Mutating a nanobody against a BrnT family toxin

The target was a BrnT family toxin from Pseudomonadota.

Target sequence: MRVHFDPAKNERNVRNRGLSFELAAEFDFETALVYVDERRDYGETRYVALGLLDGRLHVLCFTEASDGIRVISFRKANSREVSRYAKVESSR

Starting nanobody, numbered sequentially along the chain: EVQLLESGGGLVQPGGSLRLSCAASGFDIRSYSMSWVRQAPGKGPEWVSGIVPGIGSTYYADSVKGRFTISRDNSKNTLYLQMNSLRAEDTAVYYCARAYGGGVRGGFDYRGQGTLVTVSS

Predicted complex (target, then binder):
Amino acid sequence: MRVHFDPAKNERNVRNRGLSFELAAEFDFETALVYVDERRDYGETRYVALGLLDGRLHVLCFTEASDGIRVISFRKANSREVSRYAKVESSR
Amino acid sequence: EVQLLESGGGLVQPGGSLRLSCAASGFDIRSYSMSWVRQAPGKGPEWVSGIVPGIGSTYYADSVKGRFTISRDNSKNTLYLQMNSLRAEDTAVYYCARAYGGGVRGGFDYRGQGTLVTVSS
């Protein structure tokens, strides 16, 4: 799986959050909650994934690419998102 | 209303093949992680396989890797499980499930009524 992104966006994310978009290649999609982002018409299908990176819950927004994904945004999950994820995990 | 309808189960000899289908309505299967889960008589549910939207990655339980293939046909809004090299321990009711967090292996908010697969000589 290849990870594509806007280099300027990635540089800003590294500077502001210490989080390279390249790390999306290590993101745990198998256990992630993934859904379509329907908040706006973006002119393309955007997905939101709530899942683990190095044992910490993160939110990855991405689109499809022919050989992988294009990362739009990548950040740590907030407390509401952690609670949402934990609630689903406990129900299994 | 969300509905999932499994079909394609039946009696098959060891080493045989079956293809299960899951017709979805009320939602677009491209938008959700989807899974197959099975439950053998007298046992708890066991996750079998899943497919993640967007990236299209597929995942399998170790017990079925190399023998089962999950796929979907988006034009028919249908999920499939191709089962090859079937064994007696694959005997179970198979359910199609829409995952709700925790990924393809996590919890689910909807599942169908199931389709019975019996592997017996």

All structures and outcomes here were predicted by computation, and none was measured.

The first variant put valine in place of Ile55 in the binder's CDR2, and predicted affinity increased relative to the starting design. Isoleucine had rested against the target's Phe29, Phe62 and Ile69. Valine, one carbon smaller, kept Phe29 and Ile69 and exchanged Phe62 for Met1, suggesting that a compact side chain fitted this hydrophobic patch more comfortably. This variant became the reference, the best design so far, on which further mutations were made.

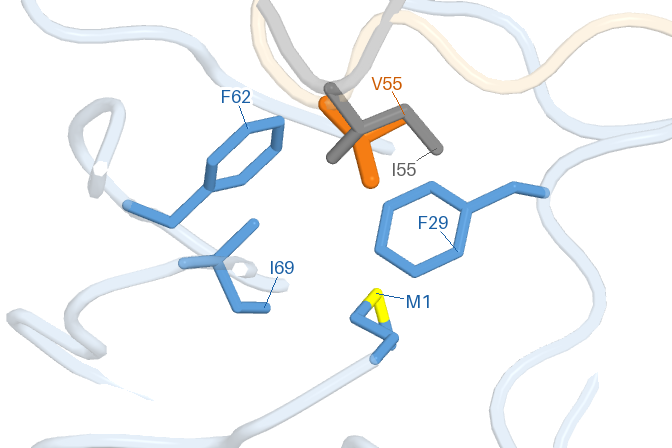
Valine in place of Ile55 beside target Met1, Phe29, Phe62 and Ile69, with the old side chain gray, the new one orange and target residues blue. Throughout, dashed lines are the polar contacts of just the one model drawn; the description keeps to bonds found in a majority of the models.

Phenylalanine in place of Pro53, with tryptophan in place of both Tyr59 and Gly107, greatly weakened predicted affinity. In the reference, Pro53 lay against the target's Val34 and Tyr47, Tyr59 met its Glu30, and Gly107 grazed its Arg92. The variant could not be placed reliably on the target. All three mutations added bulk, so crowding was plausible, but none could be singled out. They were discarded.

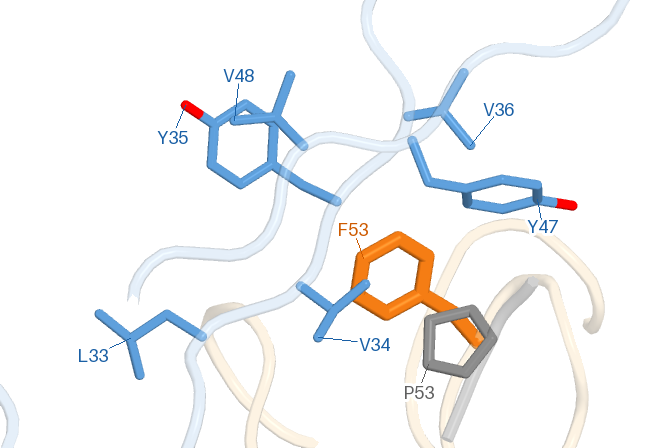
Phenylalanine in place of Pro53, overlaid on the reference pose, with target Leu33, Val34, Tyr35, Val36, Tyr47 and Val48.

With tyrosine in place of Pro53 and leucine in place of Gly102, the binder was predicted to bind far more weakly. Proline had fitted against target Val34 and Tyr47, while Gly102 in CDR3 skimmed target Ala32, Leu33 and Val34. No dependable complex emerged. Proline restricts a backbone and glycine frees it, so replacing them may have reshaped both loops as well as crowding the target strand. The reference stood.

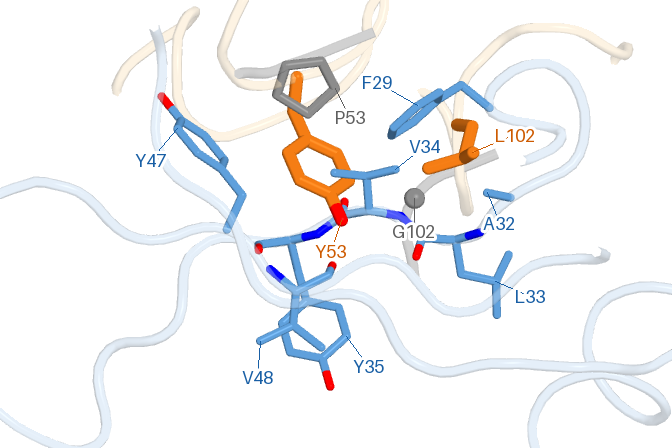
Tyrosine in place of Pro53 and leucine in place of Gly102, overlaid on the reference pose, with target residues including Leu33, Val34 and Tyr47.

According to the prediction, isoleucine in place of both Gly101 and Gly103 made the binder much worse at holding the target. Gly101 had made faint contact with target Leu33, Val34 and Arg84, and Gly103 with target Ala32, Leu33 and Arg92. Isoleucine branches next to the backbone and may have denied CDR3 the shape it needed, although the modelled complex was too uncertain to show this. Neither mutation was kept.

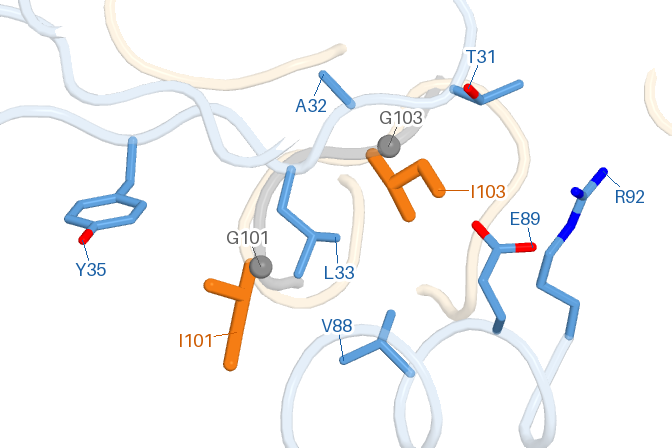
Isoleucine in place of Gly101 and Gly103, with target residues including Ala32, Leu33, Tyr35 and Arg92.

For the variant with phenylalanine in place of Ser31, aspartate in place of Gly56 and phenylalanine in place of Gly101, computed affinity was far higher than the reference's. Ser31 in CDR1 had only brushed the target, whereas Phe31 settled against its Val36, Thr45 and Tyr47. Phe101 met the target's Tyr35. Elsewhere, binder Gly102 gained a backbone-to-backbone hydrogen bond with target Val34, and binder Tyr59 reached target Phe29.

The rings plausibly helped by burying the surface of the target's strands. Asp56 was harder to rationalize, since it brought a negative charge near target Glu64, where glycine had made no lasting contact. The contributions could not be separated, and all three mutations entered the reference.

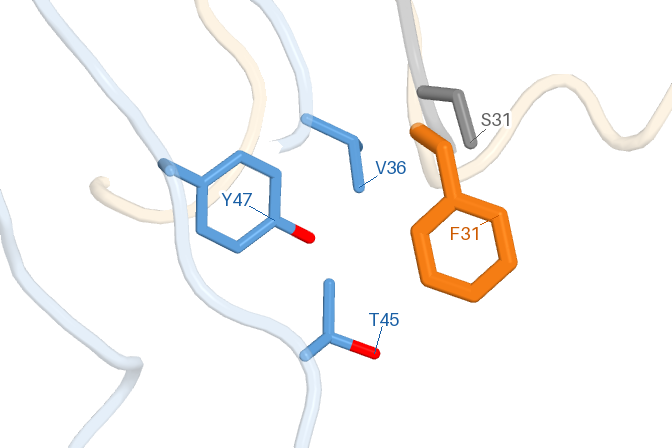
Phenylalanine in place of Ser31, with target Val36, Thr45 and Tyr47.

Threonine in place of both Val52 and Gly103 was predicted to leave the binder much less able to bind. Val52 had nestled against target Phe29 and Val34, but threonine, similar in shape and more polar, only grazed Phe29. Thr103 made light contacts, as glycine had. Binder Tyr59 gained a hydrogen bond to the backbone of target Glu30, while binder Gly102 lost its bond to Val34. A hydroxyl may have suited the hydrophobic patch poorly, or CDR3 may have been displaced. Both mutations were dropped.

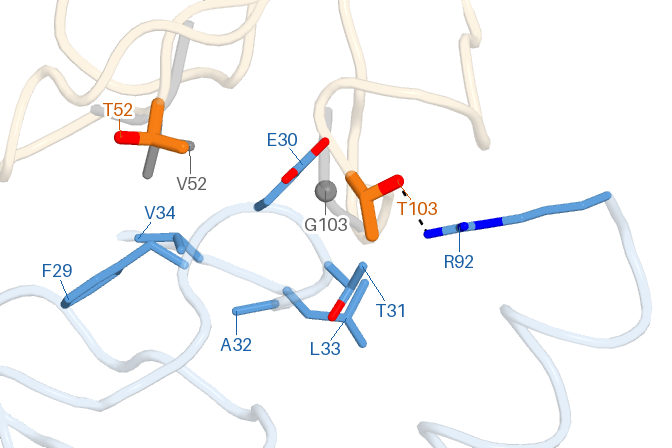
Threonine in place of Val52 and Gly103, with target Phe29 through Val34 and Arg92.

The next variant put methionine in place of Val52, phenylalanine in place of Gly54 and valine in place of Arg105; predicted affinity decreased sharply. Val52 had covered target Phe29 and Val34, and Gly54 had sat just within reach of target Tyr47, Phe62 and Glu64. Arg105 had formed a salt bridge with target Glu30, which valine cannot make. With no trustworthy pose, crowding in CDR2 and the missing charge both remained possible causes. The reference was unchanged.

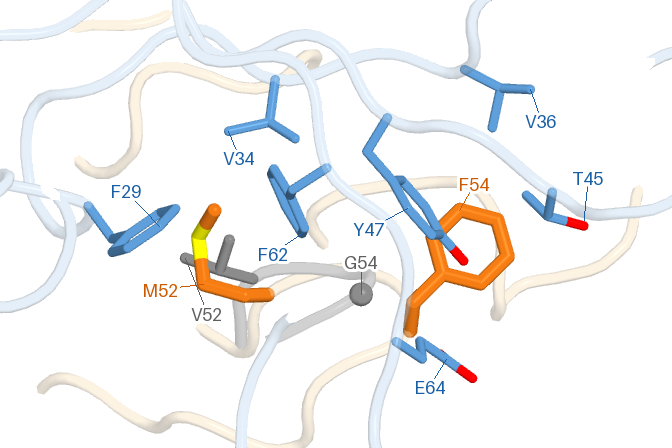
Methionine in place of Val52 and phenylalanine in place of Gly54, overlaid on the reference pose, with target residues including Phe29, Val34, Tyr47 and Phe62.

Arginine in place of Phe31, together with glycine in place of Val52, severely weakened computed affinity. One mutation exchanged the ring lying on target Val36, Thr45 and Tyr47 for a flexible, charged chain. The other removed the side chain touching target Phe29 and Val34. Giving up two nonpolar contacts at once probably cost too much, though the variant's placement was unresolved. It was set aside.

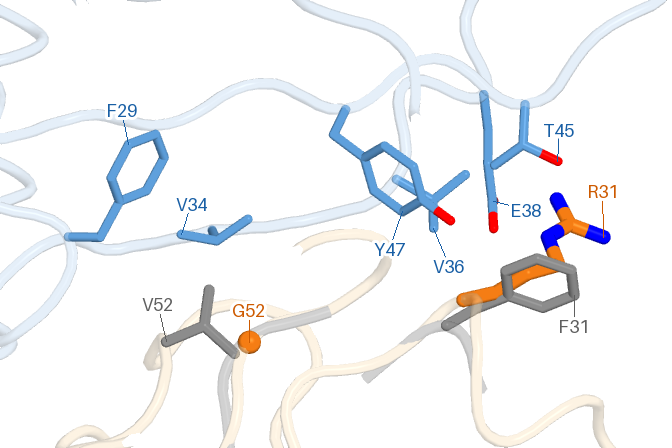
Arginine in place of Phe31 and glycine in place of Val52, with target Phe29, Val34, Val36, Glu38, Thr45 and Tyr47.

After receiving valine in place of Ser57 and aspartate in place of Gly102, the binder was modelled as binding much more weakly. Val57 pressed on target Phe29, which serine had scarcely reached, but Asp102 lost glycine's backbone bond to target Val34 and merely brushed Tyr35. The whole binder shifted. Its Phe101 gained target Leu33 and Val88, and its Gly106 hydrogen bonded to target Ser91, while its Tyr59 left Phe29 and its Arg105 lost the salt bridge to Glu30. The new contacts apparently did not repay the old ones, and the reference was retained.

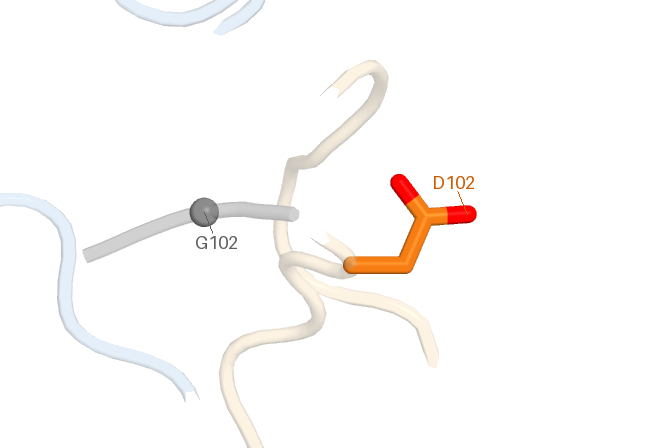
Aspartate in place of Gly102, with the earlier binder overlaid on the new pose and no target residue near enough to draw.

According to the prediction, phenylalanine in place of Gly54 and isoleucine in place of Val55 left the binder with a far poorer hold on the target. Gly54 had lightly touched target Tyr47, Phe62 and Glu64, and Val55 had sat among target Met1, Phe29 and Ile69. No credible arrangement was found for the variant. Isoleucine had already fared worse than valine here, and a neighboring ring may have compounded a tight fit. Neither was carried forward.

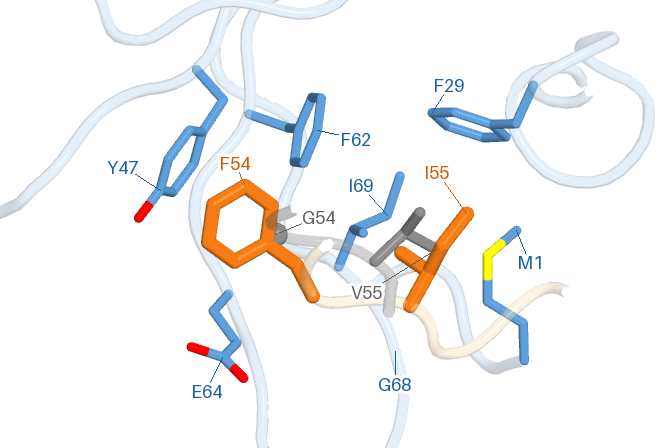
Phenylalanine in place of Gly54 and isoleucine in place of Val55, with target residues including Phe29, Tyr47, Phe62 and Ile69.

With lysine in place of Pro53 and aspartate in place of Arg105, expected affinity was far lower than the reference's. Lysine brought charge to a position that had lain against target Val34 and Tyr47. Aspartate reversed the charge facing target Glu30 and shortened a residue that had also leaned on and hydrogen bonded to target Arg92. Either could have hurt, but the pose was too doubtful to tell, and the reference stayed.

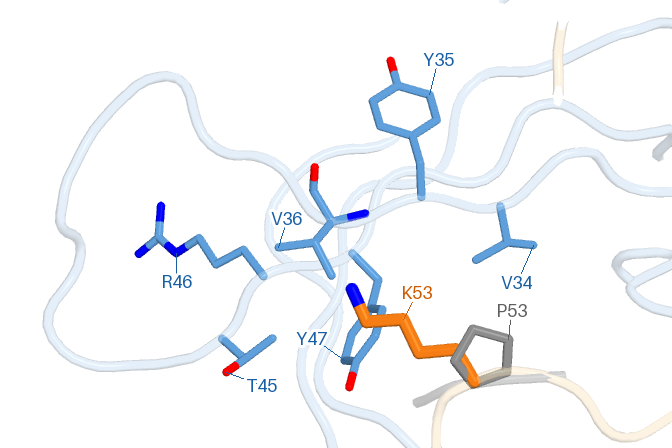
Lysine in place of Pro53, overlaid on the reference pose, with target Val34, Tyr35, Val36, Thr45, Arg46 and Tyr47.

Methionine in place of Ser57 was predicted to leave the binder less able to bind. Serine had hardly met target Phe29, whereas methionine lay against both Phe29 and Met1. Binder Asp56 also moved away from the like charge of target Glu64. However, the backbone bond between binder Gly102 and target Val34 disappeared, suggesting that extra packing in CDR2 came at the expense of seating CDR3. Serine was kept.

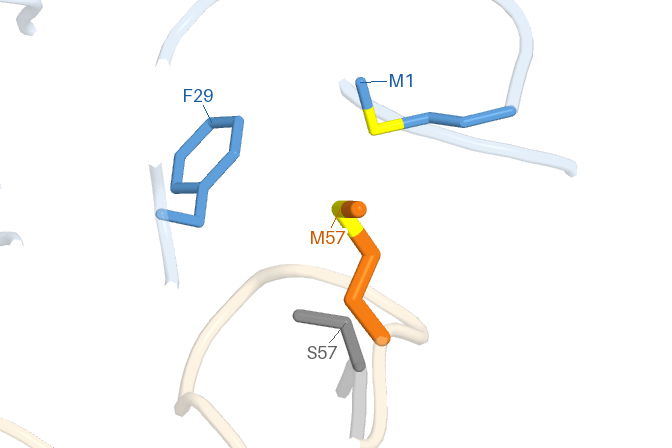
Methionine in place of Ser57, with target Met1 and Phe29.

Another variant put arginine in place of Phe31, isoleucine in place of Val55 and glycine in place of Asp56; predicted affinity fell far below the reference's. Glycine removed the negative charge near target Glu64, but the binder also gave up its ring on target Val36, Thr45 and Tyr47 and its smaller side chain beside target Phe29. No reliable pose resulted. Those losses could have masked any relief of repulsion, so the value of Asp56 remained unknown. The variant was dropped.

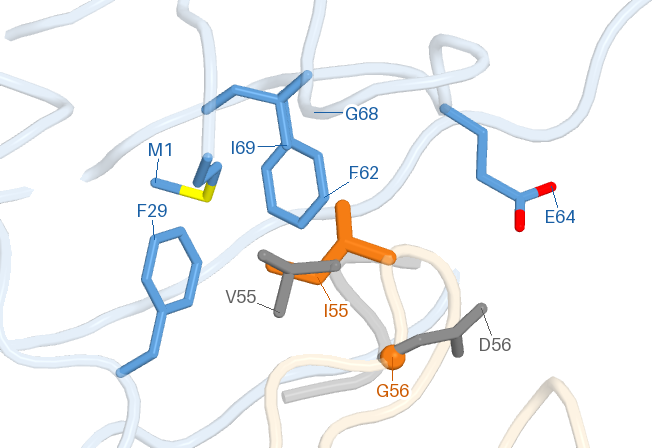
Isoleucine in place of Val55 and glycine in place of Asp56, with target Met1, Phe29, Phe62, Glu64, Gly68 and Ile69.

Tyrosine in place of Arg105 left predicted affinity about where it was. Arginine had formed a salt bridge with target Glu30 but also sat near the positive charge of target Arg92. Tyrosine hydrogen bonded to Glu30 and spread across target Glu30, Thr31 and Arg92. Binder Tyr59 gained a bond to the Glu30 backbone, while binder Val52 lost its contact with target Phe29. This looked like an even trade, implying that the salt bridge was replaceable. The reference kept arginine.

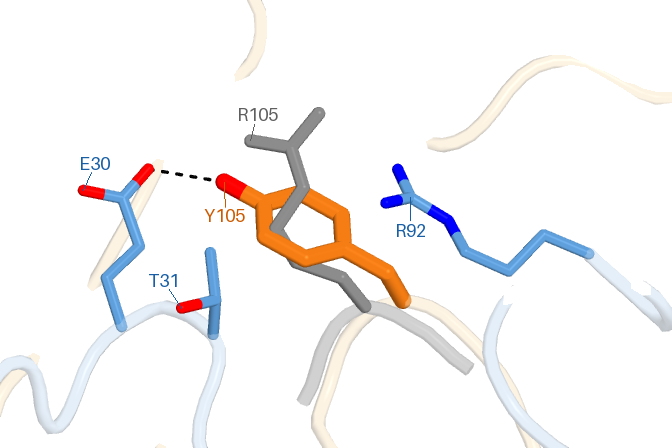
Tyrosine in place of Arg105, with target Glu30, Thr31 and Arg92.

With asparagine in place of Tyr100, the binder was computed to bind about as strongly as before. Tyrosine had only glanced off target Glu38, and the shorter asparagine made no persistent contact. The ring therefore seemed to contribute little to the interface. The reference did not change.

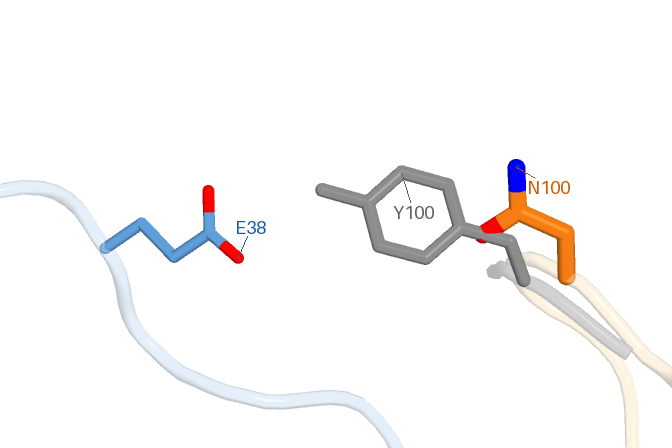
Asparagine in place of Tyr100, with target Glu38.

According to the prediction, threonine in place of Met34 and arginine in place of Tyr100 made the binder better at holding the target. Long and positively charged, Arg100 turned tyrosine's marginal contact with target Glu38 into a salt bridge. Binder position 34 had no sustained target contact before or after, and binder Phe31 lost its contact with target Tyr47. The salt bridge was the likelier explanation, although an indirect effect of Thr34 could not be excluded. Both mutations joined the reference.

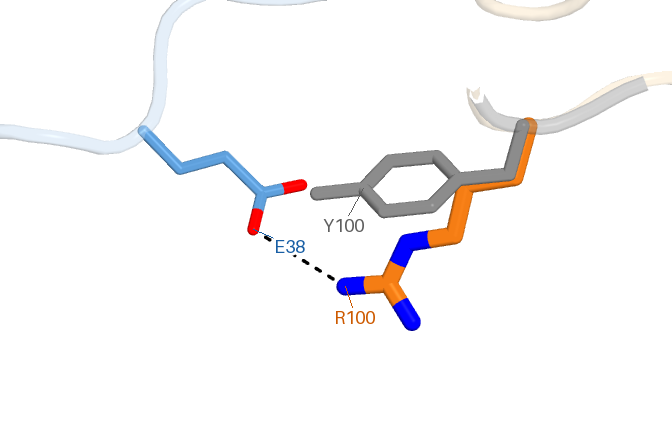
Arginine in place of Tyr100, with target Glu38.

For the variant with leucine in place of Tyr59, modelled affinity was much lower than that of the new reference. Tyrosine had spanned target Phe29 and Glu30, but leucine kept only Glu30. Although binder Val55 gained target Phe62, binder Val52 slipped off Phe29, and binder Gly102 lost its backbone bond to target Val34. The broad tyrosine side chain seemed to support the fit well beyond its own contacts, and it was retained.

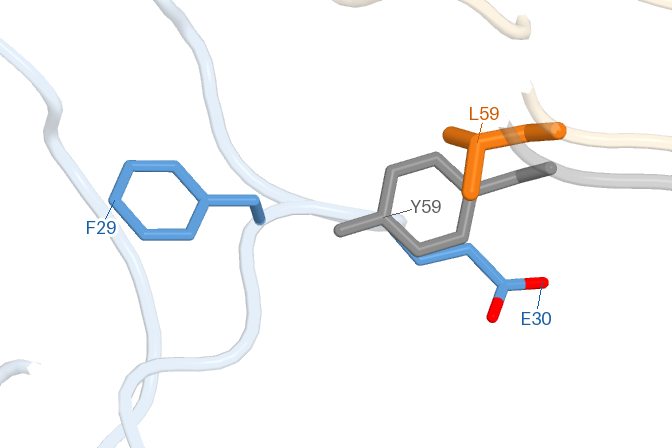
Leucine in place of Tyr59, with target Phe29 and Glu30.

The best design overall thus differed from the start by Phe31, Thr34, Val55, Asp56, Arg100 and Phe101. It was predicted to bind far better than the starting nanobody, and its interface was modelled with confidence.

Final sequence: EVQLLESGGGLVQPGGSLRLSCAASGFDIRFYSTSWVRQAPGKGPEWVSGIVPGVDSTYYADSVKGRFTISRDNSKNTLYLQMNSLRAEDTAVYYCARARFGGVRGGFDYRGQGTLVTVSS

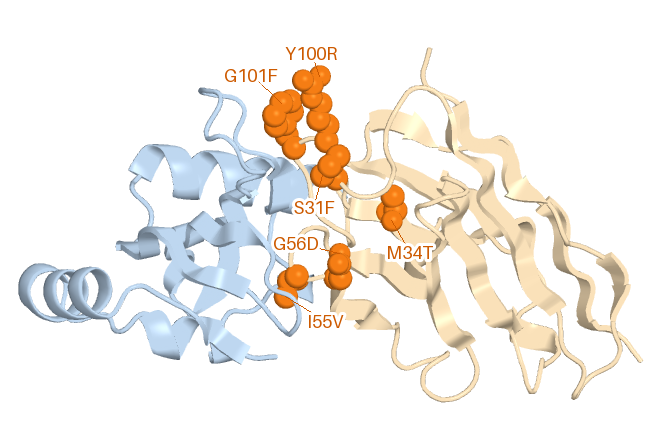
The whole final complex, with the target pale blue, the binder pale orange and side chains that differ from the start as orange spheres.

The predictions favored a binder that covered the target's Phe29, Val34, Tyr47 and Ile69 with compact nonpolar residues, namely Val52, Pro53 and Val55, while Tyr59 spanned target Phe29 and Glu30. They also favored a design with aromatic rings at binder positions 31 and 101, against target Val36 and Tyr35 respectively, though these arrived together. Glycine at binder position 102 bonded to the backbone of target Val34, and every variant seen to lose that bond fared worse. Near the target's acidic residues, the preferred design set Arg100 against Glu38, while either arginine or tyrosine at binder position 105 served for Glu30. Neither Thr34 nor Asp56 was shown to help on its own.

The predictions disfavored isoleucine at binder position 55, methionine at 57 and leucine at 59. With less certainty, because the mutations came in combinations, they also argued against enlarging Pro53, Gly54, Gly102 or Gly103, replacing Val52, or putting arginine at 31 or valine or aspartate at 105. Added bulk was favored only when the binder's CDR3 backbone could still pair with the target strand.